User: An arginine sits in a loop of my target, just after a proline and a lysine. The target is an archaeal Lrp/AsnC family transcriptional regulator, and the binder is an antibody Fv modelled against that loop and its surroundings.

Target: MRLMDTIDLDIMKAIETVSPKRSISPVKVNEVLKLDEVELGDRLLKLRKSGHVDILINDYPSSLTLPNAISKVFVTELGRKTLKEKG

Starting Fv: VH: QVQLQQSGAEVMKPGASVKISCKGTGYTFDKYHMEWVKQRPGHGLERIGEIYPGYGVANYNEKFRGKATFTADKSSKTAYMQLSSLTSEDSAVYYCARNVESKGGMGYWGQGTSVTVSS VL: DVLMTQTPLSLPVSLGDQASISCRSSQSVVDSDGNNYLEWYLQKPGQSPKLLIYKASNRFSGVPDRFSGSGSGTDFTLKISRVEAEDLGVYYCFQDRKDPATFGGGTKLEIK

A model of the two together, with the target as the first chain:
């Protein structure tokens, strides 16, 4: 059973396009995606639980931190493999 | 052939700002990240960050956040780095560079732009 | 930050000698894809850096085969089998796996 929808794939595509080598603020990625920041944060937690992205939580809020404290994201090898298969 | 042509040397006063340009030709400008690298005399090389011109999204080494600002103009195929609140520690040669591919090394380099901050 | 330690700091050679330069990272630079994101650059006097080796062992286009890179994880070596005058300058290793990406301090290859 697949838990991922088209929006989750678009999130991973945007991360991989913008920052294929290193982690990046999800706020910077959202300049492309233009999603609600609460929704983006919830989707990133789901993607981390499934192993498709890595995240960093930073307790020091800034303009680069989502409301749920995610400050960095990166697509894992599983995420990249999924993008090749479904994207 | 890929070419990166940078703007000329700058002599600046402390507290000023400077904007360095890097024009990329011989490739599809908005499809490749542009990297920025600092070289202080005797201190080697230090990566500042990158911009993806296709979306205009920049990502910085945290050390340079607030010091450096990247922009890109797709129509003129030119990337820019602005350095703010200049101090003597900003005196360096600054390079732009393009990766060979998304996970490759910095295969193409500009000629460097010298910035000298003098009191 | 990942510290990249190069040895030696200066490497005097005669033309035709073999040269070997070491780079050690404070953390592994292997990605989950199995690649070592370790690069070697040469900066000749008055010039921009030039890419020699990427992913630890792959020569960039146009780089002579007397240059070879090896190693994995945290320990990497650049070898030059027969040093030529055009090889003189400062060699930098660079890791591009851990944020922030970092350069080594450099190794100067110079004539004895």
């Amino acid at each position: 059973m697949r838990l991922m929808d088209t929006i989750d794939l678009d999130i991973m595509k945007a991360i991989e396009t913008v920052s294929p080598k290193r982690s990046i603020s999800p706020v910077k990625v959202n300049e492309v995606l233009k999603l609600d920041e609460v929704e983006l944060g919830d989707r990133l937690l789901k993607l981390r639980k499934s192993g498709h992205v890595d995240i960093l939580i930073n307790d020091y809020p800034s303009s680069l931190t989502l409301p749920n404290a995610i400050s960095k994201v990166f697509v894992t090898e599983l995420g990249r493999k999924t993008l090749k298969e479904k994207g | 052939q890929v070419q990166l042509q940078q703007s000329g040397a700058e002599v600046m006063k402390p507290g000023a700002s400077v904007k360095i340009s890097c024009k990329g030709t011989g490739y599809t400008f908005d499809k490749y990240h542009m990297e920025w690298v600092k070289q202080r005399p005797g201190h080697g090389l230090e990566r500042i960050g990158e911009i993806y011109p296709g979306y205009g999204v920049a990502n910085y080494n945290e050390k340079f956040r607030g010091k450096a600002t990247f922009t890109a103009d797709k129509s003129s195929k030119t990337a820019y780095m602005q350095l703010s609140s200049l101090t003597s520690e900003d005196s360096a040669v600054y390079y732009c560079a393009r990766n060979v591919e998304s996970k490759g090394g910095m295969g193409y380099w500009g000629q460097g732009t010298s910035v000298t901050v003098s009191s | 930050d990942v510290l990249m330690t190069q040895t030696p700091l200066s490497l005097p050679v005669s033309l035709g000698d073999q040269a070997s330069i070491s780079c050690r990272s404070s953390q592994s630079v292997v990605d989950s894809d199995g690649n070592n994101y370790l690069e070697w650059y040469l900066q000749k006097p008055g010039q921009s850096p030039k890419l020699l080796i990427y992913k630890a062992s792959n020569r960039f286009s146009g780089v002579p085969d007397r240059f070879s890179g090896s190693g994995s994880g945290t320990d990497f070596t650049l070898k030059i089998s027969r040093v030529e005058a055009e090889d003189l300058g400062v060699y930098y290793c660079f890791q591009d796996r851990k944020d922030p990406a970092t350069f080594g301090g450099g190794t100067k290859l110079e004539i004895k």

What surrounds the arginine?

Model: That is target R22, which forms salt bridges with H:E50 and L:D96. H: and L: mark the binder's heavy and light chains, target residues have no prefix, and numbering is sequential along each chain. Nearby, the heavy chain covers T17, V18 and P20, while light-chain aspartates pair with K21, K72 and R80. All structures and outcomes here are computed predictions, with nothing measured in a lab. Each round is compared with the baseline, the best design so far.

User: Is the variant with H:H33I and H:A58T worse at binding than the starting baseline?

Model: Yes, it is predicted to be far worse. H:H33 hydrogen-bonds to the V18 backbone and rests against P20, while H:A58 only grazes K28. The variant cannot be placed reliably, so its contacts are unknown. Isoleucine cannot supply histidine's hydrogen bond, a plausible cause, though neither substitution is isolated.

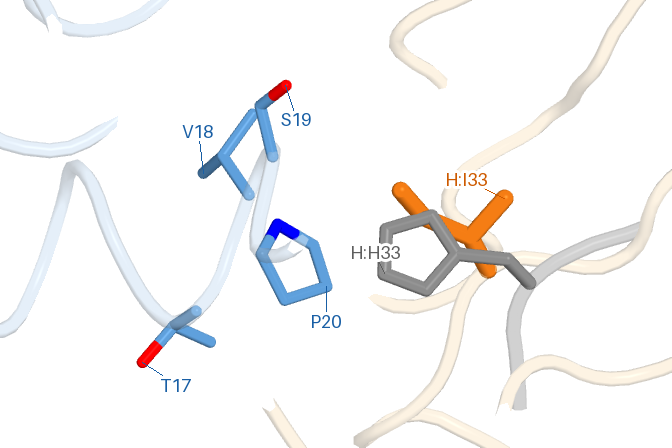
H:H33I near T17, V18, S19 and P20, with the old side chain gray, the new one orange and target residues blue. Only one of the repeated predictions is pictured each time, with dashes for its possible hydrogen bonds; the text counts only contacts that most of the models share.

User: Is the effect of H:H33F with L:S32R on affinity positive, negative, or null?

Model: Strongly negative, by prediction. No dependable binding arrangement emerges. Phenylalanine keeps a ring but lacks the nitrogens for bonding to the V18 backbone. L:S32 just brushes E77 and R80, so an arginine there could meet either attraction or repulsion. Either substitution may be responsible.

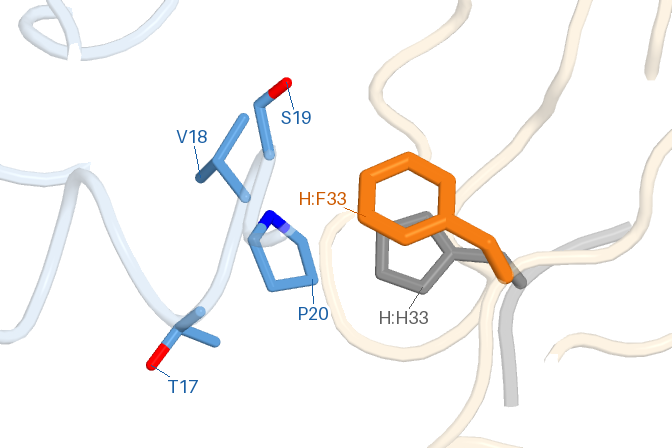
H:H33F beside target T17, V18, S19 and P20.

User: Imagine the baseline changed only by H:S102L and L:D31F. How would its affinity compare?

Model: Its expected affinity is much lower. H:S102 lies against P20, and L:D31 forms a salt bridge with R80. Phenylalanine removes that pairing's negative charge, and leucine may crowd the proline, but the variant's placement is too uncertain to confirm either explanation.

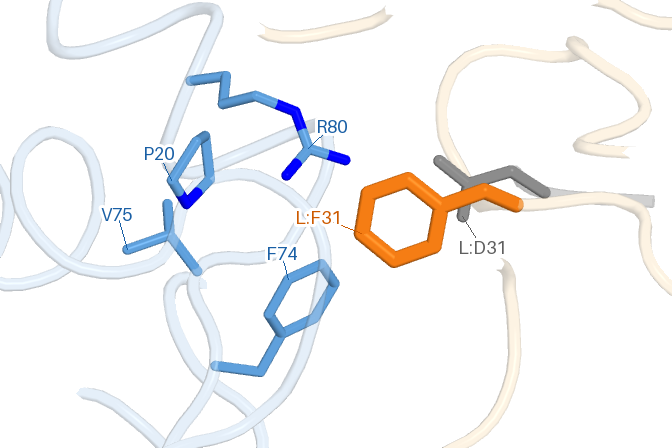
L:D31F laid onto the baseline's pose, near P20, F74, V75 and R80.

User: Predict the outcome of H:N99T and H:K103R on complex formation.

Model: Complex formation is predicted to be favoured, and both substitutions enter the baseline. Position H:99 makes only glancing contact with K21 before and after. H:K103 lies against R80, a like charge. The new arginine is still near R80, but it rests on P20 and hydrogen-bonds to its backbone. Arginine's broad, donor-rich tip suits an exposed carbonyl and may explain the gain, although the threonine could contribute too.

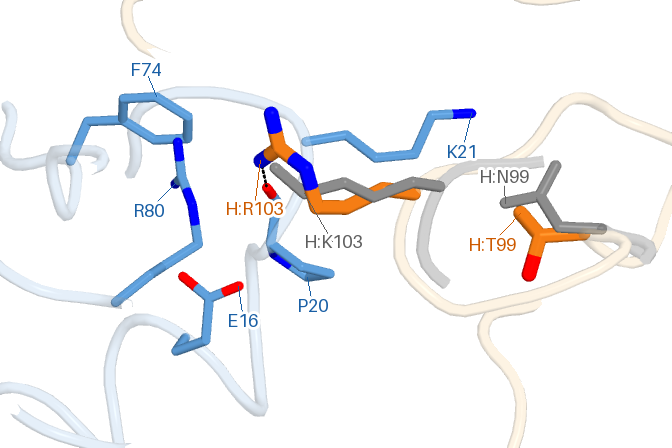
H:K103R and H:N99T with target E16, P20, K21, F74 and R80.

User: Is the variant with H:Y52E and L:D31E worth synthesizing for tighter binding?

Model: No, it is predicted to bind far worse. H:Y52 leans on T17; glutamate touches T17 and V18, bringing charge to a largely nonpolar patch. At L:31, the longer acid gives up the R80 salt bridge, lies against F74 and approaches the like-charged D54. L:S32 also loses the hydrogen bond it makes to the E77 backbone in the baseline. Both new acids look poorly placed, and their effects cannot be separated.

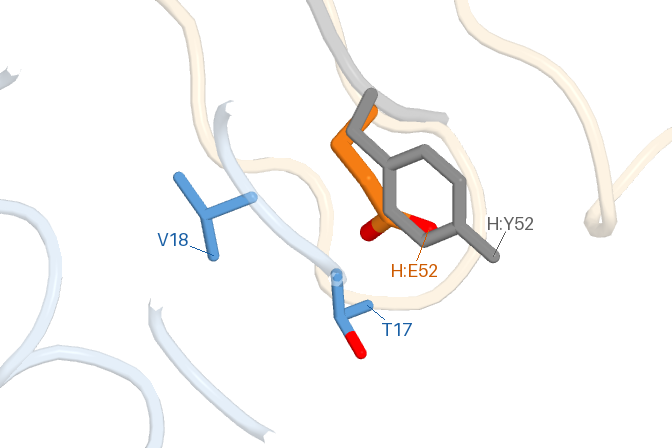
H:Y52E next to target T17 and V18.

User: Does the variant with H:R103E and L:S32H bind worse than the baseline?

Model: Yes, much worse in the prediction. H:R103 and L:S32 hydrogen-bond to the backbones of P20 and E77, respectively. Glutamate cannot donate such a bond, and histidine may be too bulky to replace serine. With no trustworthy structure this is inference, but offering R80 an opposite charge does not rescue the pair.

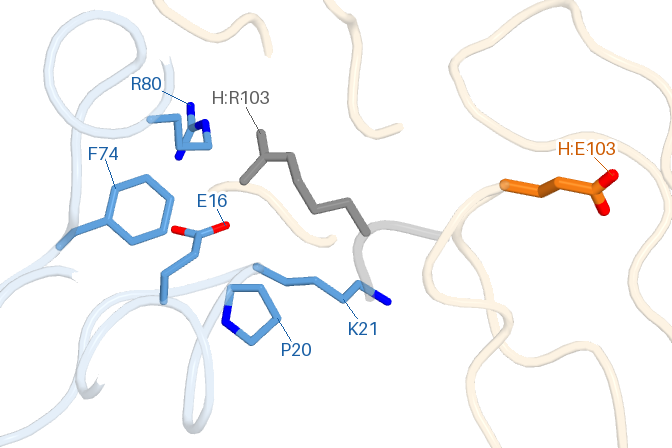
H:R103E overlaid on the baseline's pose, with E16, P20, K21, F74 and R80.

User: Are H:N59R and H:R103Y together positive, negative, or null for affinity?

Model: The computed effect is negative and large. H:N59 bonds to the S23 backbone and touches I24, where a long, positive arginine may fit badly. Tyrosine may not reproduce the hold of H:R103 on P20. The variant's position is unresolved, leaving both possibilities open.

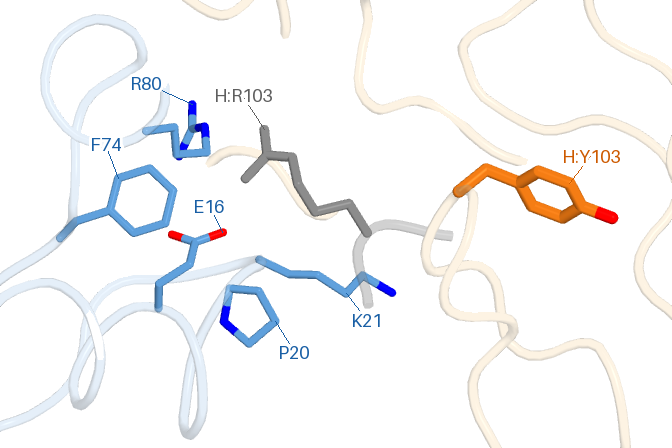
H:R103Y placed on the baseline's pose, among E16, P20, K21, F74 and R80.

User: Suppose only H:Y52F and H:R103A distinguish a variant from the baseline. How does it compare?

Model: Its predicted affinity is far lower. Phenylalanine retains the ring that meets T17, dropping only the hydroxyl, whereas alanine removes nearly all of the side chain that reaches P20. The latter is the more drastic chemistry, but this round neither isolates it nor yields reliable new contacts.

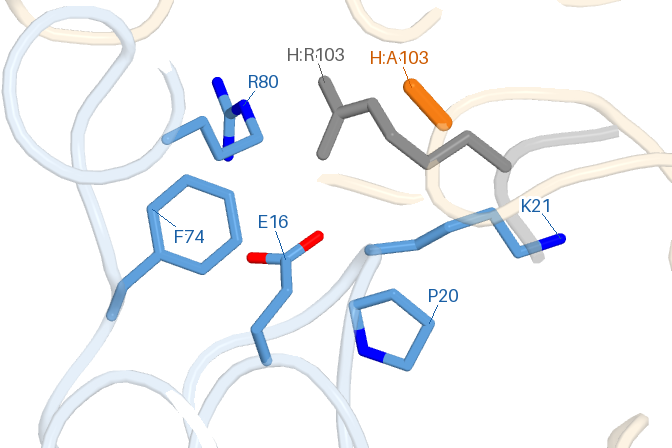
H:R103A with target E16, P20, K21, F74 and R80.

User: What do you predict for complex formation with L:D33R?

Model: It is predicted to be strongly disfavoured. L:D33 sits against E77, acid beside acid, so reversing its charge looks attractive on paper. Yet the variant finds no convincing placement. Arginine's bulk or repulsion from nearby R80 might matter, but the contacts do not explain this result.

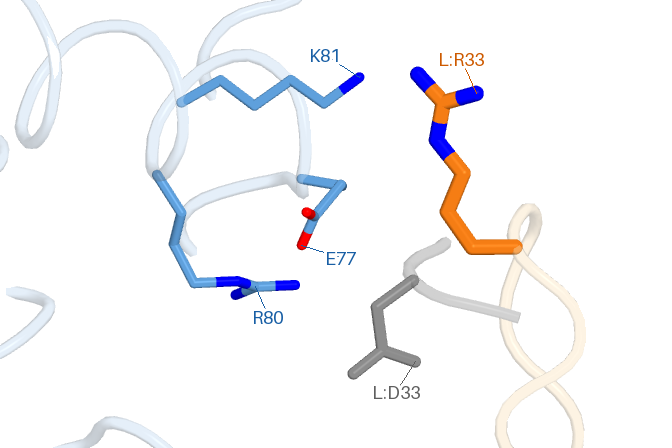
L:D33R superimposed on the baseline's pose, near E77, R80 and K81.

User: Is L:D96P worth making if I want tighter binding?

Model: Yes, likely so: it is predicted to bind better and joins the baseline. The aspartate forms salt bridges with K21 and R22. Proline gives these up, and its backbone hydrogen-bonds to R22 instead. Elsewhere, L:R97 gains contact with F74, and L:A101 with R22. Proline's ring restricts the backbone, so it may hold this loop in a shape worth more than the lost charge pairing.

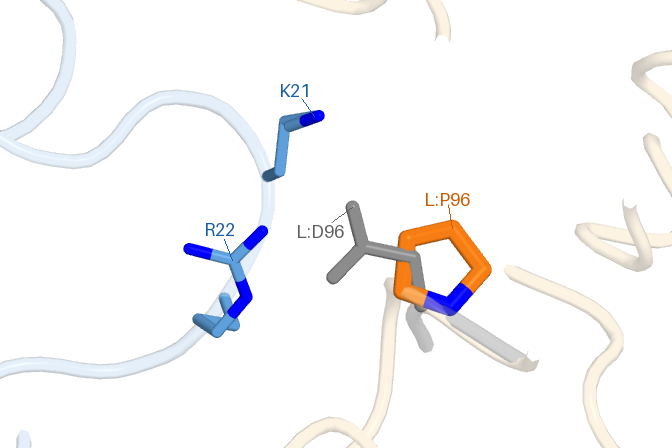
L:D96P beside target K21 and R22.

User: Is a variant carrying H:V57M and L:S32N a worse binder than this baseline?

Model: Yes, it is modelled as far worse. Methionine touches V18 and K28, as valine does. At L:32, serine's bond to the E77 backbone gives way to an asparagine bond with D54. Hydrogen bonds also appear from H:N59 to K28 and H:S102 to R80, and H:R103 meets F74. However, H:N59 leaves I24, H:R65 leaves L64, and the salt bridge from L:D31 to R80 breaks. This suggests the pair shifts the interface into a poorer fit despite the new bonds.

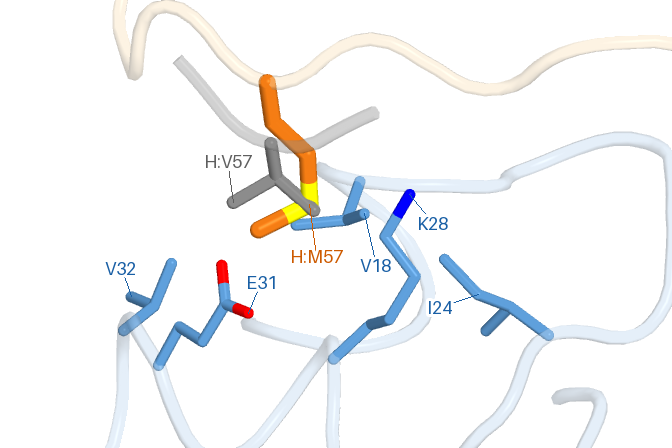
H:V57M among target V18, I24, K28, E31 and V32.

User: Is the effect of H:H33F alone positive, negative, or null?

Model: Negative, with a large drop in predicted affinity. In this baseline, H:H33 hydrogen-bonds to the T17 and V18 backbones and nestles against V18 and P20. Phenylalanine alone is enough to leave the complex without a credible arrangement. The position probably needs histidine's compact, polar ring, which also fits the earlier round containing isoleucine.

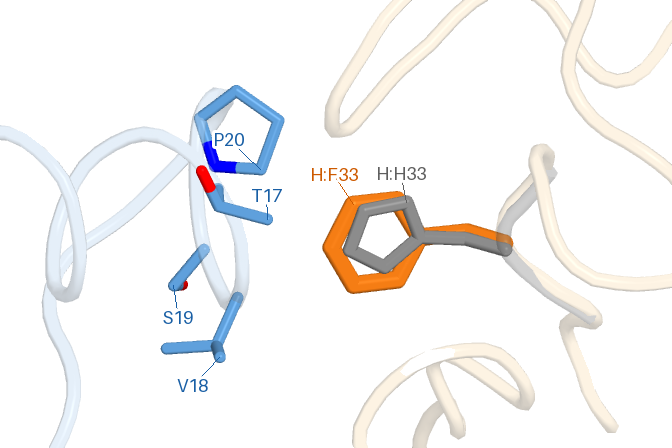
H:H33F laid over the baseline's pose, with T17, V18, S19 and P20.

User: Picture the baseline with just H:E50L and L:D31N added. Where would its affinity stand?

Model: Much lower, according to the prediction. H:E50 pairs with R22 and L:D31 with R80, and each substitution removes the charge behind a salt bridge. That is a reasonable explanation, though the new contacts are uncertain and the share of each is unknown.

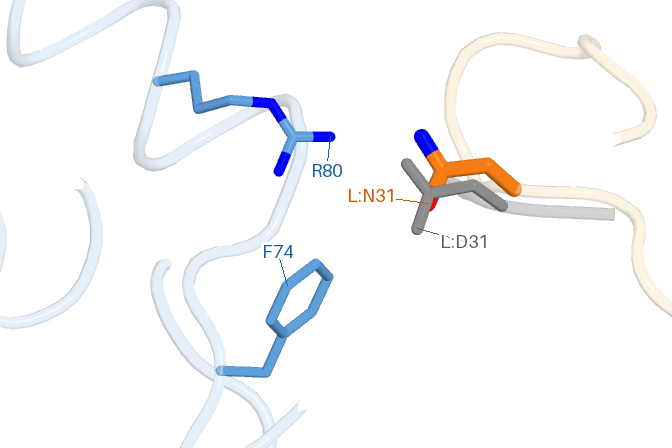
L:D31N set onto the baseline's pose, near F74 and R80.

User: Predict how L:D99L affects complex formation.

Model: It is expected to be heavily disfavoured. L:D99 forms a salt bridge with K72, which leucine cannot do, and the variant has no well-defined placement. As a lone substitution, it suggests that this charge pair matters.

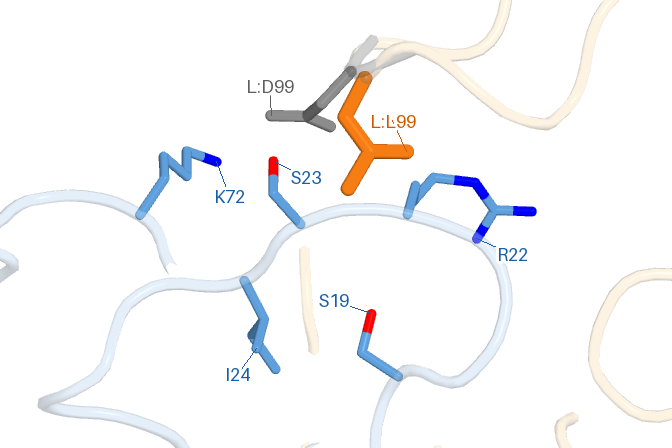
L:D99L overlaid on the baseline's pose, with S19, R22, S23, I24 and K72.

User: Would L:P96L be worth synthesizing for higher affinity?

Model: No, its predicted binding is far weaker. L:P96 bonds to R22 through its backbone, while the leucine variant cannot be positioned with confidence. Leucine is also uncharged and nonpolar, so proline's advantage probably lies in its compact shape or backbone constraint rather than in simply removing the acid.

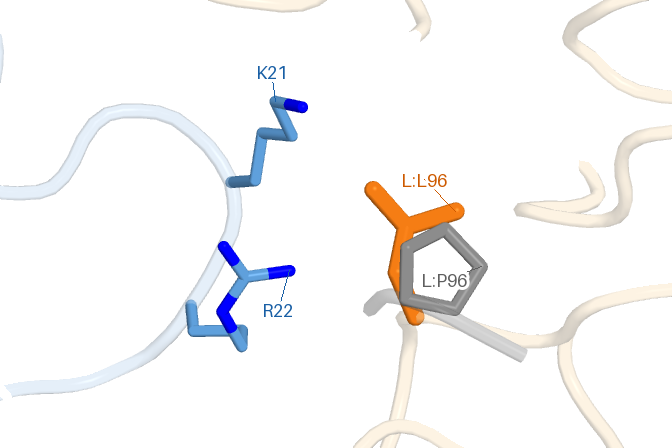
L:P96L next to target K21 and R22.

User: Which design comes out best overall?

Model: The one carrying H:N99T, H:K103R and L:D96P. It is predicted to bind far better than the start, with moderate confidence in the modelled interface.

Final Fv: VH: QVQLQQSGAEVMKPGASVKISCKGTGYTFDKYHMEWVKQRPGHGLERIGEIYPGYGVANYNEKFRGKATFTADKSSKTAYMQLSSLTSEDSAVYYCARTVESRGGMGYWGQGTSVTVSS VL: DVLMTQTPLSLPVSLGDQASISCRSSQSVVDSDGNNYLEWYLQKPGQSPKLLIYKASNRFSGVPDRFSGSGSGTDFTLKISRVEAEDLGVYYCFQPRKDPATFGGGTKLEIK

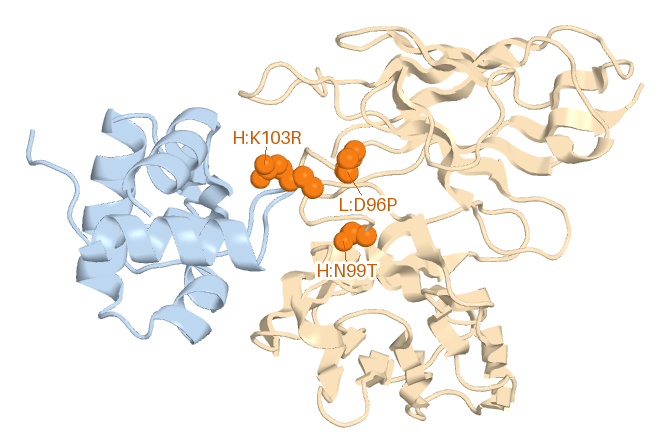
The whole final complex, with the target pale blue, the binder pale orange and the side chains that differ from the start as orange spheres.

User: What does this target want from a binder?

Model: The predictions favour acids facing several of its basic residues: H:E35 and H:E50 at R22, L:D99 at K72, and L:D31 at R80. They favour hydrogen-bonding side chains at its exposed backbone, with histidine at H:33 for T17 and V18 and serine at L:32 for E77. Proline suits L:96 beside R22, and arginine appears to suit H:103 against P20. Aromatic and nonpolar side chains at H:Y52, H:Y55 and H:V57 cover the patch around T17 and V18.

The evidence is cleanest for H:H33, L:D33, L:P96 and L:D99, each changed alone; the rest relies on paired substitutions or modelled contacts. The predictions argue against replacing the polar anchors with hydrophobic residues, swapping the proline for leucine, or turning L:D33 into arginine merely because it neighbours another acid.